# Side-chain replacements in a nanobody against a polymorphic toxin domain

The target is a polymorphic toxin type 24 domain-containing protein from Gammaproteobacteria.

Target sequence: MCPLFLDGGPANGVLYRSDNKGNVTSYAVYDSTGMIIKRVDVSGASHANIPTPHVIEYGRNILPDGSVRVQSPSTKLAPRPANSDEIP

Starting nanobody (VHH) sequence, numbered sequentially rather than by an antibody scheme: EVQLLESGGGEVQPGGSLRLSCAASGFTFVLYSMSWYRQAPGKQREWVSIIDVGGNTEYAESVKGRFTISRDNAKNTLYLQMSSLRAEDTAVYYCARAGKPFQDVYRAEFAYWGQGTLVTVKP

The two are predicted to dock like this:
């Protein structure tokens, strides 16, 4: 089972999880530095009363030294329903 | 809005080579199978090649060994390297995107199309 890292993912790539039948159940999209852009939960439990399929979008914090970190989900980002282009 | 913009077509002698590009925007490129199709004058559009999310590829029998499909997810760009070109390869070449994320080479249905780029192989 592939973990959906917040950081250290495949640059400009995607990681995903599947069920026993090969259906994608969740996936994460990564930027050029390997930091997560979004996670799409295709099936499974609701998150904050938003049922699947839903999307968690991740922001960035730019530190004073210019370094970049993935922004905590608890600050400005809430789940939203997935768009049709995001659903396998 | 999904946008697919082909380029790289032109006139070439038999046996020559061309590299086609398709710049994609308006969607998350890495999630989709991408394909090339072509349409010669007076003929139906025909499938040429496909590359899926995992990098698996398939080719029409008429182009195997001569054409190579590839993708660059950092640049949101699909490519078709064509070599050993023949007169019968003369066509407008179209970039296409699969209708849904994660459709593989065997199950993809193509729903979004570019405007095409003309390849002319001189007699």

All structures and outcomes described here are computational predictions, and none has been tested by experiment.

## 1. Lys100→Arg and Asp104→Ser

The starting design is the first reference, and this mutant alters two of its CDR3 residues. Lys100 rests against target Pro88, while Asp104 has no lasting contact with the target.

Predicted binding is improved, and the mutant becomes the reference. Arg100 stays against Pro88 and adds a hydrogen bond to its backbone, although the salt bridge between binder Arg97 and target Asp85 is lost. Arginine offers more hydrogen-bond donors than lysine, which may suit this backbone, but its contribution cannot be separated from that of Ser104.

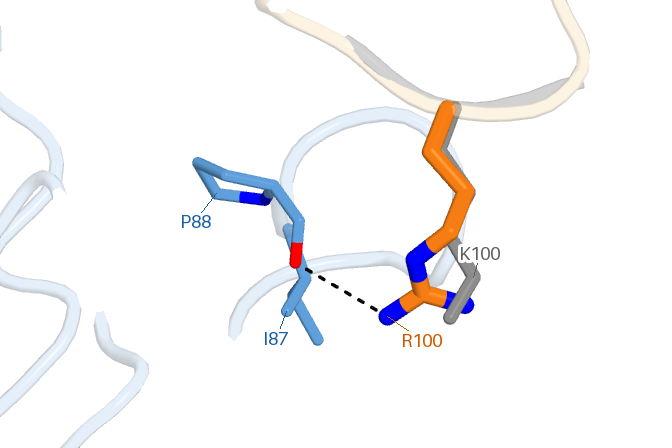
Lys100→Arg beside target Ile87 and Pro88, with the old side chain in gray, the new one in orange and target residues in blue. Only one of the repeated predictions is pictured each time, with dashes for its possible hydrogen bonds; the discussion ignores those that don't recur across predictions.

## 2. Pro101→Trp and Phe102→Val

In CDR3, Pro101 lies along target Asp85, Glu86, Ile87 and Pro88, where a short helix runs into a loop. Its neighbor Phe102 sits against a largely hydrophobic patch of target Val14, Tyr16, Val24, Tyr27 and Pro88.

The mutant scores far below the reference and is dropped. It has no reliable placement on the target, so its contacts cannot be read. Tryptophan adds bulk and removes proline's backbone constraint, while valine probably covers less of the patch than a phenyl ring. Either replacement could be responsible.

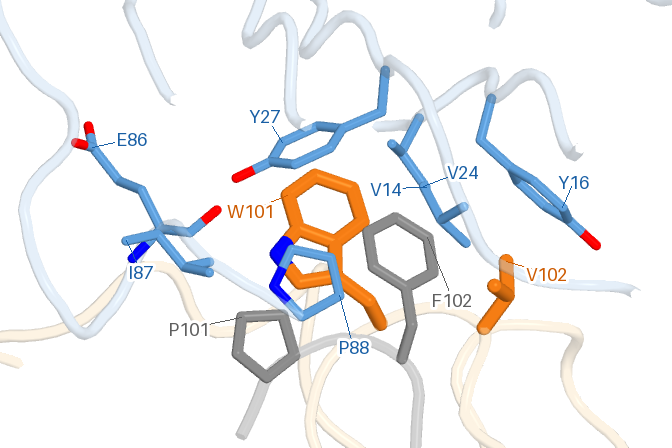
Pro101→Trp and Phe102→Val superimposed on the reference pose, with target Val14, Tyr16, Val24, Tyr27 and Glu86 to Pro88.

## 3. Val30→Ser

Val30, in CDR1, contacts target Gly13 and Val14 at the point where a loop enters a strand.

The predicted effect of serine is strongly negative, and Val30 is retained. The model no longer settles on a binding mode. Because this replacement is made alone, the loss belongs to position 30, most likely because a smaller, polar side chain cannot supply the nonpolar contact made by valine's methyl groups.

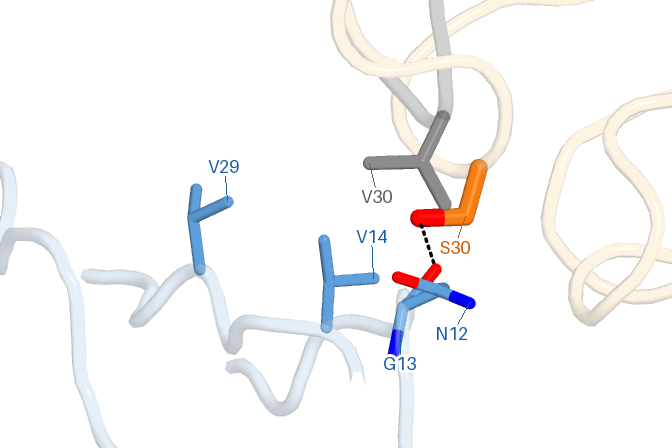
Val30→Ser with target Asn12, Gly13, Val14 and Val29.

## 4. Leu31→Phe and Phe102→Asp

Leu31 of CDR1 touches the target strand residues Val14 and Tyr27. Binder Phe102 shares both partners and also reaches target Tyr16, Val24 and Pro88.

Together the replacements are predicted to destabilize the complex severely, and neither is kept. No dependable structure of the complex emerges. Burying a charged aspartate in a hydrophobic patch is a plausible cause, though the larger ring at position 31 may also fit poorly.

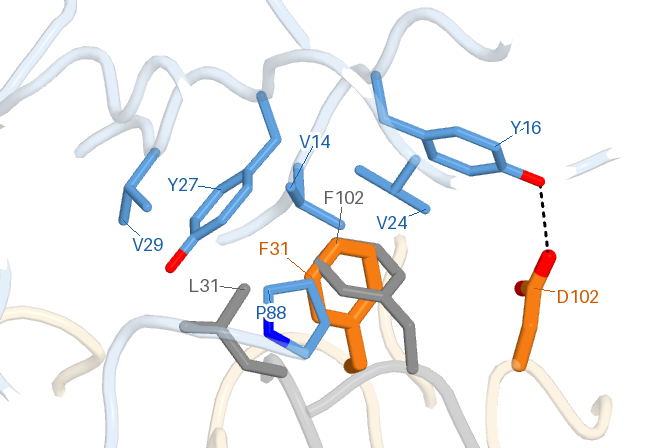
Leu31→Phe and Phe102→Asp with target Val14, Tyr16, Val24, Tyr27, Val29 and Pro88.

## 5. Val53→Thr and Phe102→Tyr

Each replacement introduces a hydroxyl group. Val53, in CDR2, only grazes target Val14, whereas Phe102 is in contact across the patch that includes target Val14, Tyr16 and Tyr27.

Predicted binding is sharply reduced, so the reference stands. The nanobody's position on the target becomes uncertain. Since Val53 is peripheral, one reasonable inference is that the patch has no room or polar partner for a tyrosine hydroxyl, but no mutant tests either replacement alone.

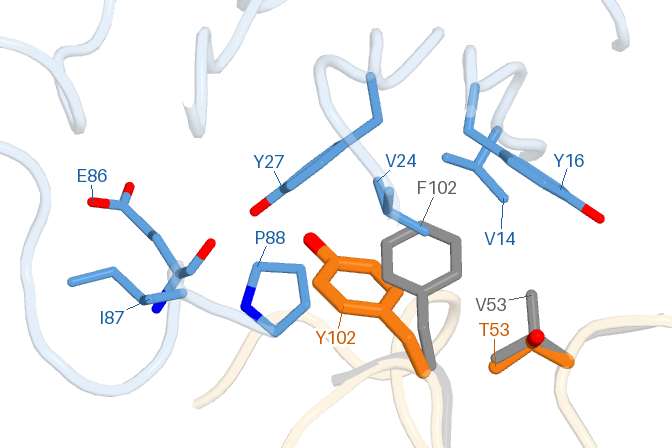
The Phe102→Tyr and Val53→Thr mutant superimposed on the reference pose, with target Val14, Tyr16, Val24, Tyr27 and Glu86 to Pro88.

## 6. Thr28→Leu

Thr28, in CDR1, lies against Val29 on a target strand.

Leucine is predicted to be harmful and is not carried forward. It makes only glancing contact with target Val29 and Lys38, and binder Arg100 loses its packing against target Pro88. Greater hydrophobicity does not produce a closer fit here, which suggests that the short, branched threonine better matches the available space.

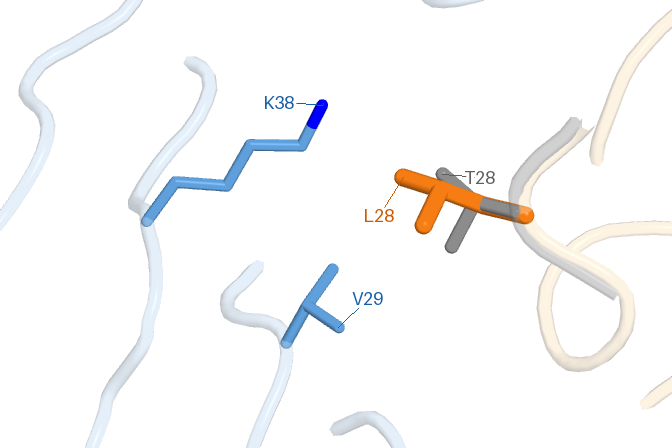
Thr28→Leu with target Val29 and Lys38.

## 7. Thr28→Tyr and Arg100→Met

In the reference, Thr28 touches target Val29, and Arg100 both leans on target Pro88 and donates a hydrogen bond to its backbone.

This pair has a large negative predicted effect and is discarded. The prediction gives no trustworthy arrangement of the two chains. Methionine lacks arginine's hydrogen-bond donors, and tyrosine is bulkier still than the leucine of mutant 6, so both replacements may contribute.

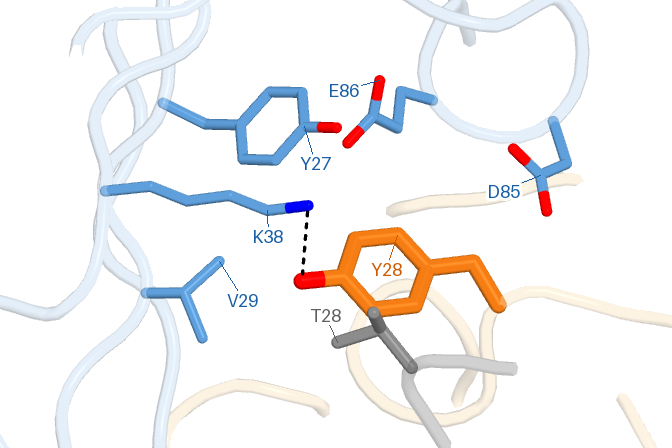
Thr28→Tyr with target Tyr27, Val29, Lys38, Asp85 and Glu86.

## 8. Tyr32→Phe

Tyr32, in CDR1, forms a hydrogen bond with the backbone of Asp85 in the target's short helix. The replacement removes the hydroxyl and preserves the ring.

The mutant scores above the reference and takes its place. Phe32 now packs against Asp85, and binder Arg97 regains its salt bridge with that same target residue. Removing the hydroxyl may let the ring and the arginine settle around Asp85 together. A hydrogen bond can thus be worth giving up when packing and a neighboring charge pair take its place.

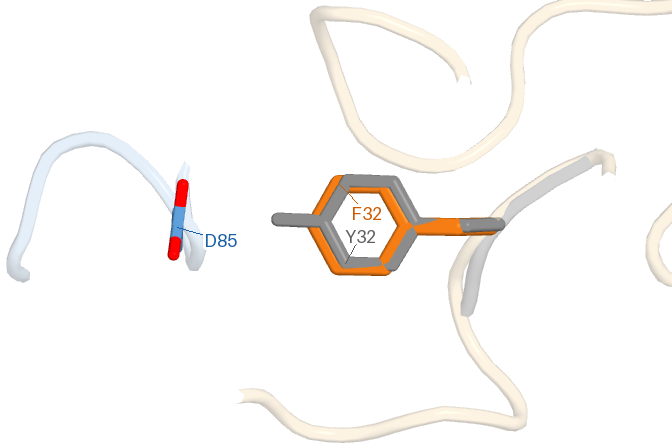
Tyr32→Phe with target Asp85.

## 9. Ser33→Ala and Glu109→Asp

Neither Ser33 in CDR1 nor Glu109 in CDR3 makes a persistent contact with the target.

Predicted binding is essentially unchanged, and the reference is kept without these replacements. Ala33 and Asp109 also stay out of contact. The result is consistent with two conservative changes away from the interface, one removing a hydroxyl and the other shortening a side chain while preserving its negative charge.

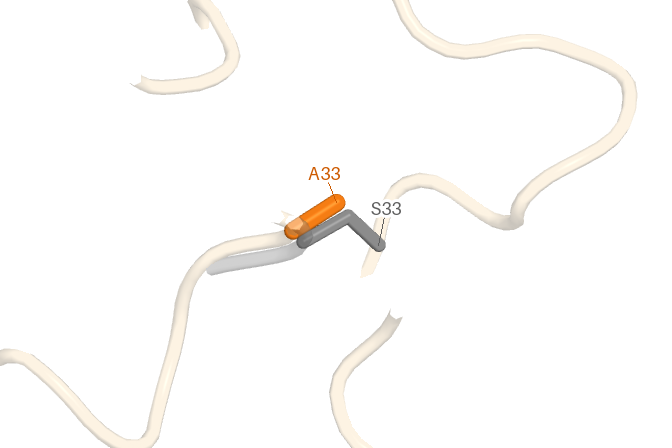
Ser33→Ala, with no target residue near enough to be drawn.

## 10. Val105→Ile

Val105 belongs to CDR3 but does not steadily engage the target.

The replacement is predicted to be harmless, with no clear gain, so Val105 stays. Isoleucine finds no stable partner on the target either. Its extra carbon presumably adds nothing to the buried interface.

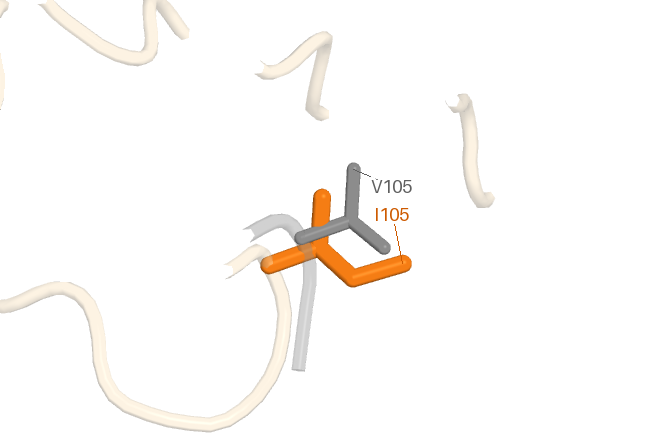
Val105→Ile, with no target residue within drawing range.

## 11. Pro101→Asn and Tyr112→His

Both positions are in CDR3. Pro101 contacts the target segment from Asp85 to Pro88, and Tyr112 just brushes target Asp85.

Predicted binding is greatly reduced, and the mutant is set aside. Its bound orientation is too uncertain for contacts to be assigned. Both mutants that remove Pro101 fare very poorly, which suggests that its compact, rigid ring shapes the loop to fit this segment. Each carries a second replacement, however, so the evidence is indirect.

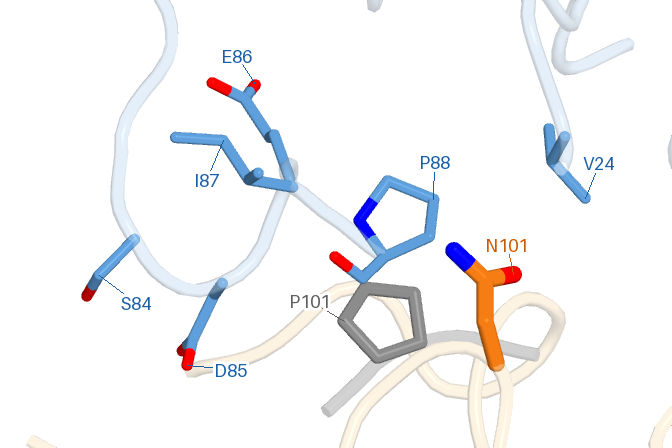
Pro101→Asn superimposed on the reference pose, with target Val24 and Ser84 to Pro88.

## 12. Arg97→Asn

Arg97, at the start of CDR3, forms the salt bridge with target Asp85.

Asparagine is predicted to destabilize the complex, and the reference keeps its arginine. Asn97 holds no steady contact with the target, probably because it is too short, and it has no charge to pair with the carboxylate. This single replacement supports a useful role for the salt bridge, even though mutant 1 advances without it.

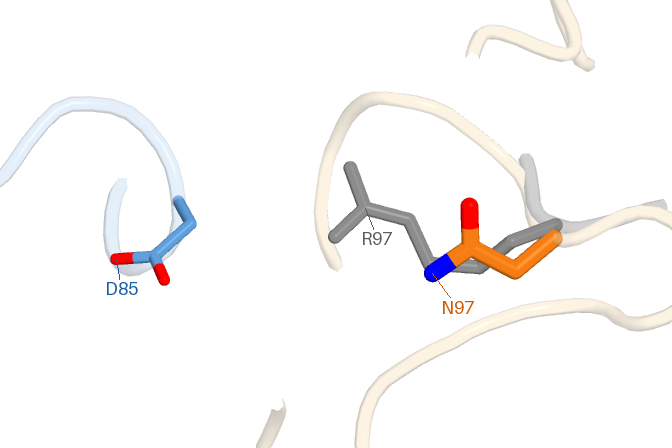
Arg97→Asn with target Asp85.

## 13. Phe32→Asn

The ring of Phe32, introduced in mutant 8, rests on target Asp85.

The predicted effect is negative, so Phe32 remains. Asn32 loses the contact and does not recover the backbone hydrogen bond once made by tyrosine. Although Asp85 is charged, position 32 appears to benefit more from a broad nonpolar ring that reaches it than from a small polar group.

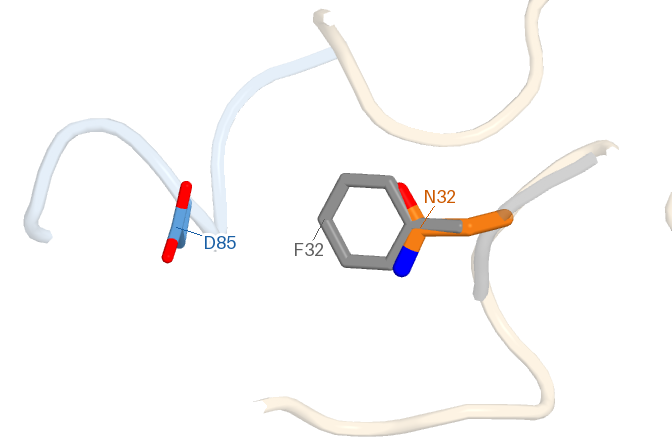
Phe32→Asn with target Asp85.

## 14. Arg97→His and Arg100→Phe

Arg97 pairs with target Asp85. In the current reference, Arg100 hydrogen-bonds to the backbone of target Ile87 and Pro88 and also lies against Pro88.

With both arginines replaced, the design scores far below the reference and is not kept. No well-defined complex is predicted. Histidine is shorter than arginine and mostly neutral, and a phenyl ring cannot donate the backbone hydrogen bonds, so the mutant probably loses both polar attachments to this end of the target.

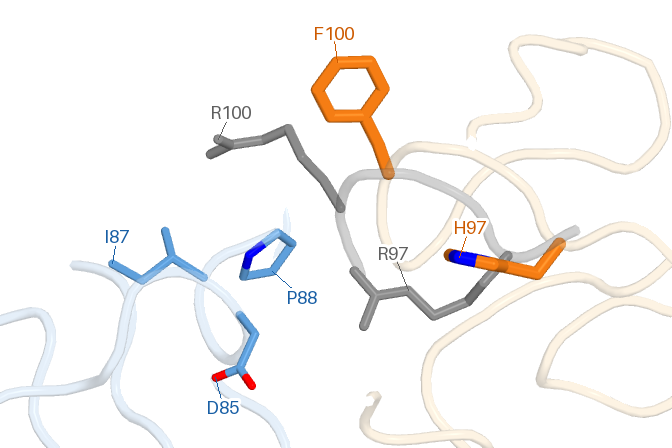
Arg97→His and Arg100→Phe with target Asp85, Ile87 and Pro88.

## 15. Arg97→Lys and Arg100→Leu

The same two arginines are replaced. Position 97, the partner of target Asp85, keeps its positive charge, while position 100, bonded to the backbone of target Ile87 and Pro88, becomes aliphatic.

The combination is predicted to be very harmful, and both arginines stay. Lys97 forms no lasting target contact, and Leu100 only skims target Ser84 and Ile87. In this mutant, a positive charge alone does not preserve the salt bridge. Arginine's reach and flat guanidinium group may be needed, or Leu100 may disturb the placement of the loop.

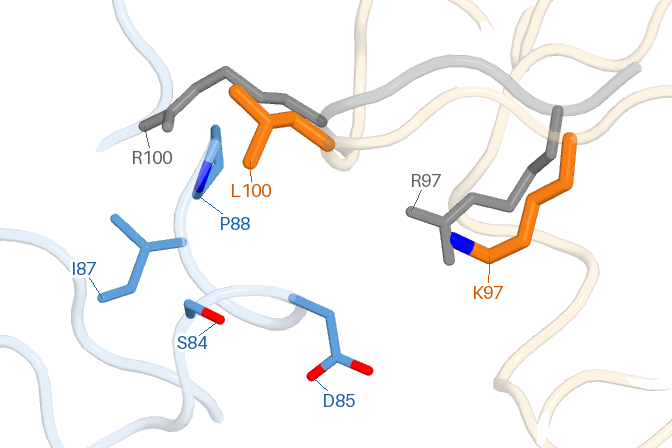
Arg97→Lys and Arg100→Leu with target Ser84, Asp85, Ile87 and Pro88.

## 16. Tyr106→Arg and Glu109→Lys

Tyr106 and Glu109 are CDR3 residues with no sustained target contact. Both replacements make the loop more positive.

The predicted effect is positive, and this mutant becomes the reference. Neither Arg106 nor Lys109 gains a steady partner, so direct contacts do not explain the result. Longer-range attraction to target Asp85 and Glu86 is one possibility, and it would fit the neutral outcome of mutant 9, which preserves the charge at position 109. A change in loop conformation is also possible, and neither replacement can be credited alone.

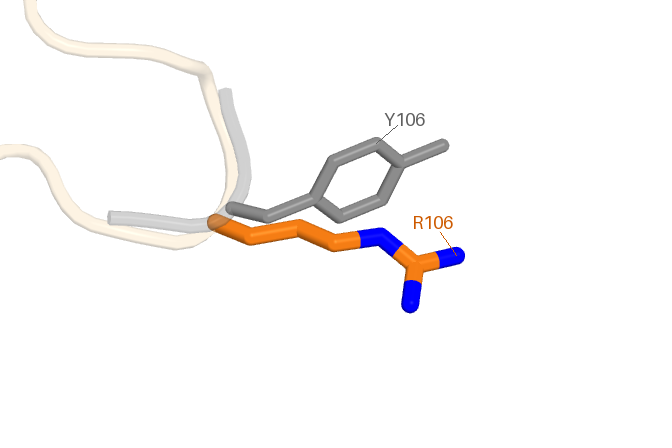
Tyr106→Arg, with no target residue close enough to appear.

## 17. Leu31→Trp and Phe32→Tyr

In CDR1, Leu31 now contacts target Val14, Tyr27 and Val29. Phe32, which this mutant returns to the starting tyrosine, touches target Asp85.

Predicted binding is much reduced, and the reference is unchanged. The nanobody shifts on the target: Trp31 meets target Tyr27 and Asp85 to Pro88, while Tyr32 has no stable contact. Binder Val53 gains contact with target Tyr16, and binder Asn73 touches target Asn12 and hydrogen-bonds to its backbone. Meanwhile, binder Thr28, Val30 and Arg100 lose their packing against target Val29, Gly13 and Pro88, respectively.

Tryptophan may be too large for the leucine site, forcing an arrangement whose new contacts do not make up for those lost. Mutant 8 suggests that the return to tyrosine carries a cost as well.

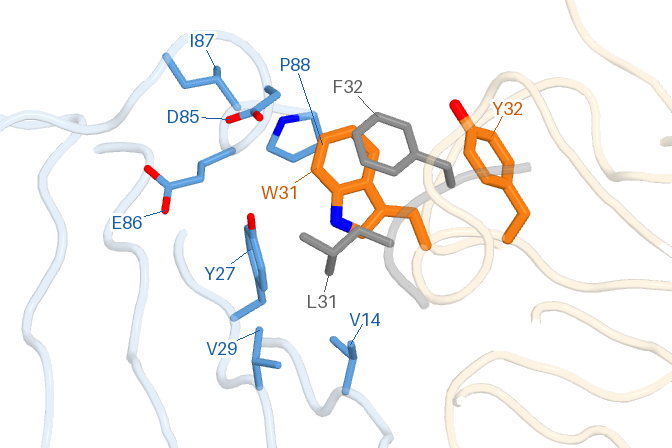
Leu31→Trp and Phe32→Tyr with target Val14, Tyr27, Val29 and Asp85 to Pro88.

## Final design and predicted preferences of the target

The best design is mutant 16, which carries Tyr32→Phe, Lys100→Arg, Asp104→Ser, Tyr106→Arg and Glu109→Lys. It scores far above the starting design, and its interface is predicted with confidence.

Final sequence: EVQLLESGGGEVQPGGSLRLSCAASGFTFVLFSMSWYRQAPGKQREWVSIIDVGGNTEYAESVKGRFTISRDNAKNTLYLQMSSLRAEDTAVYYCARAGRPFQSVRRAKFAYWGQGTLVTVKP

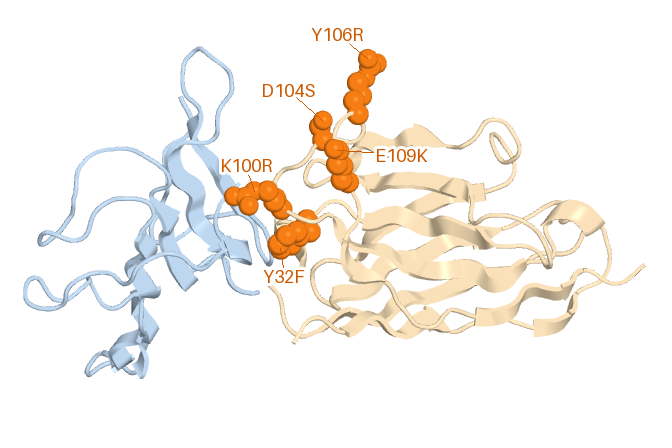
The final complex, with the target in pale blue, the binder in pale orange and side chains that differ from the start as orange spheres.

The predictions favor a binder that covers two adjoining parts of the target. On the largely hydrophobic surface formed by target Gly13, Val14, Tyr16, Val24, Tyr27 and Val29, they favor closely fitted side chains: a compact threonine at binder position 28, valine at 30, leucine at 31 and phenylalanine at 102. Single replacements support the choices at 28 and 30, while the evidence at 31 and 102 comes from double mutants.

Along target Asp85 to Pro88, the predictions favor a mix of packing and polar contacts. Binder position 32 does best with a nonpolar aromatic ring and position 97 with an arginine that pairs with Asp85. Double mutants also point to an arginine at 100 that hydrogen-bonds to the target backbone and a proline at 101. A more positive CDR3 outside the contact surface may help, although the mechanism is unresolved.

The predictions disfavor added bulk at binder positions 28 and 31, polar groups at 30 and 102, a small polar residue at 32, and the loss of Arg97, Arg100, Pro101 or Phe102. Conservative replacements at the noncontacting positions 33, 105 and 109 leave predicted binding about the same.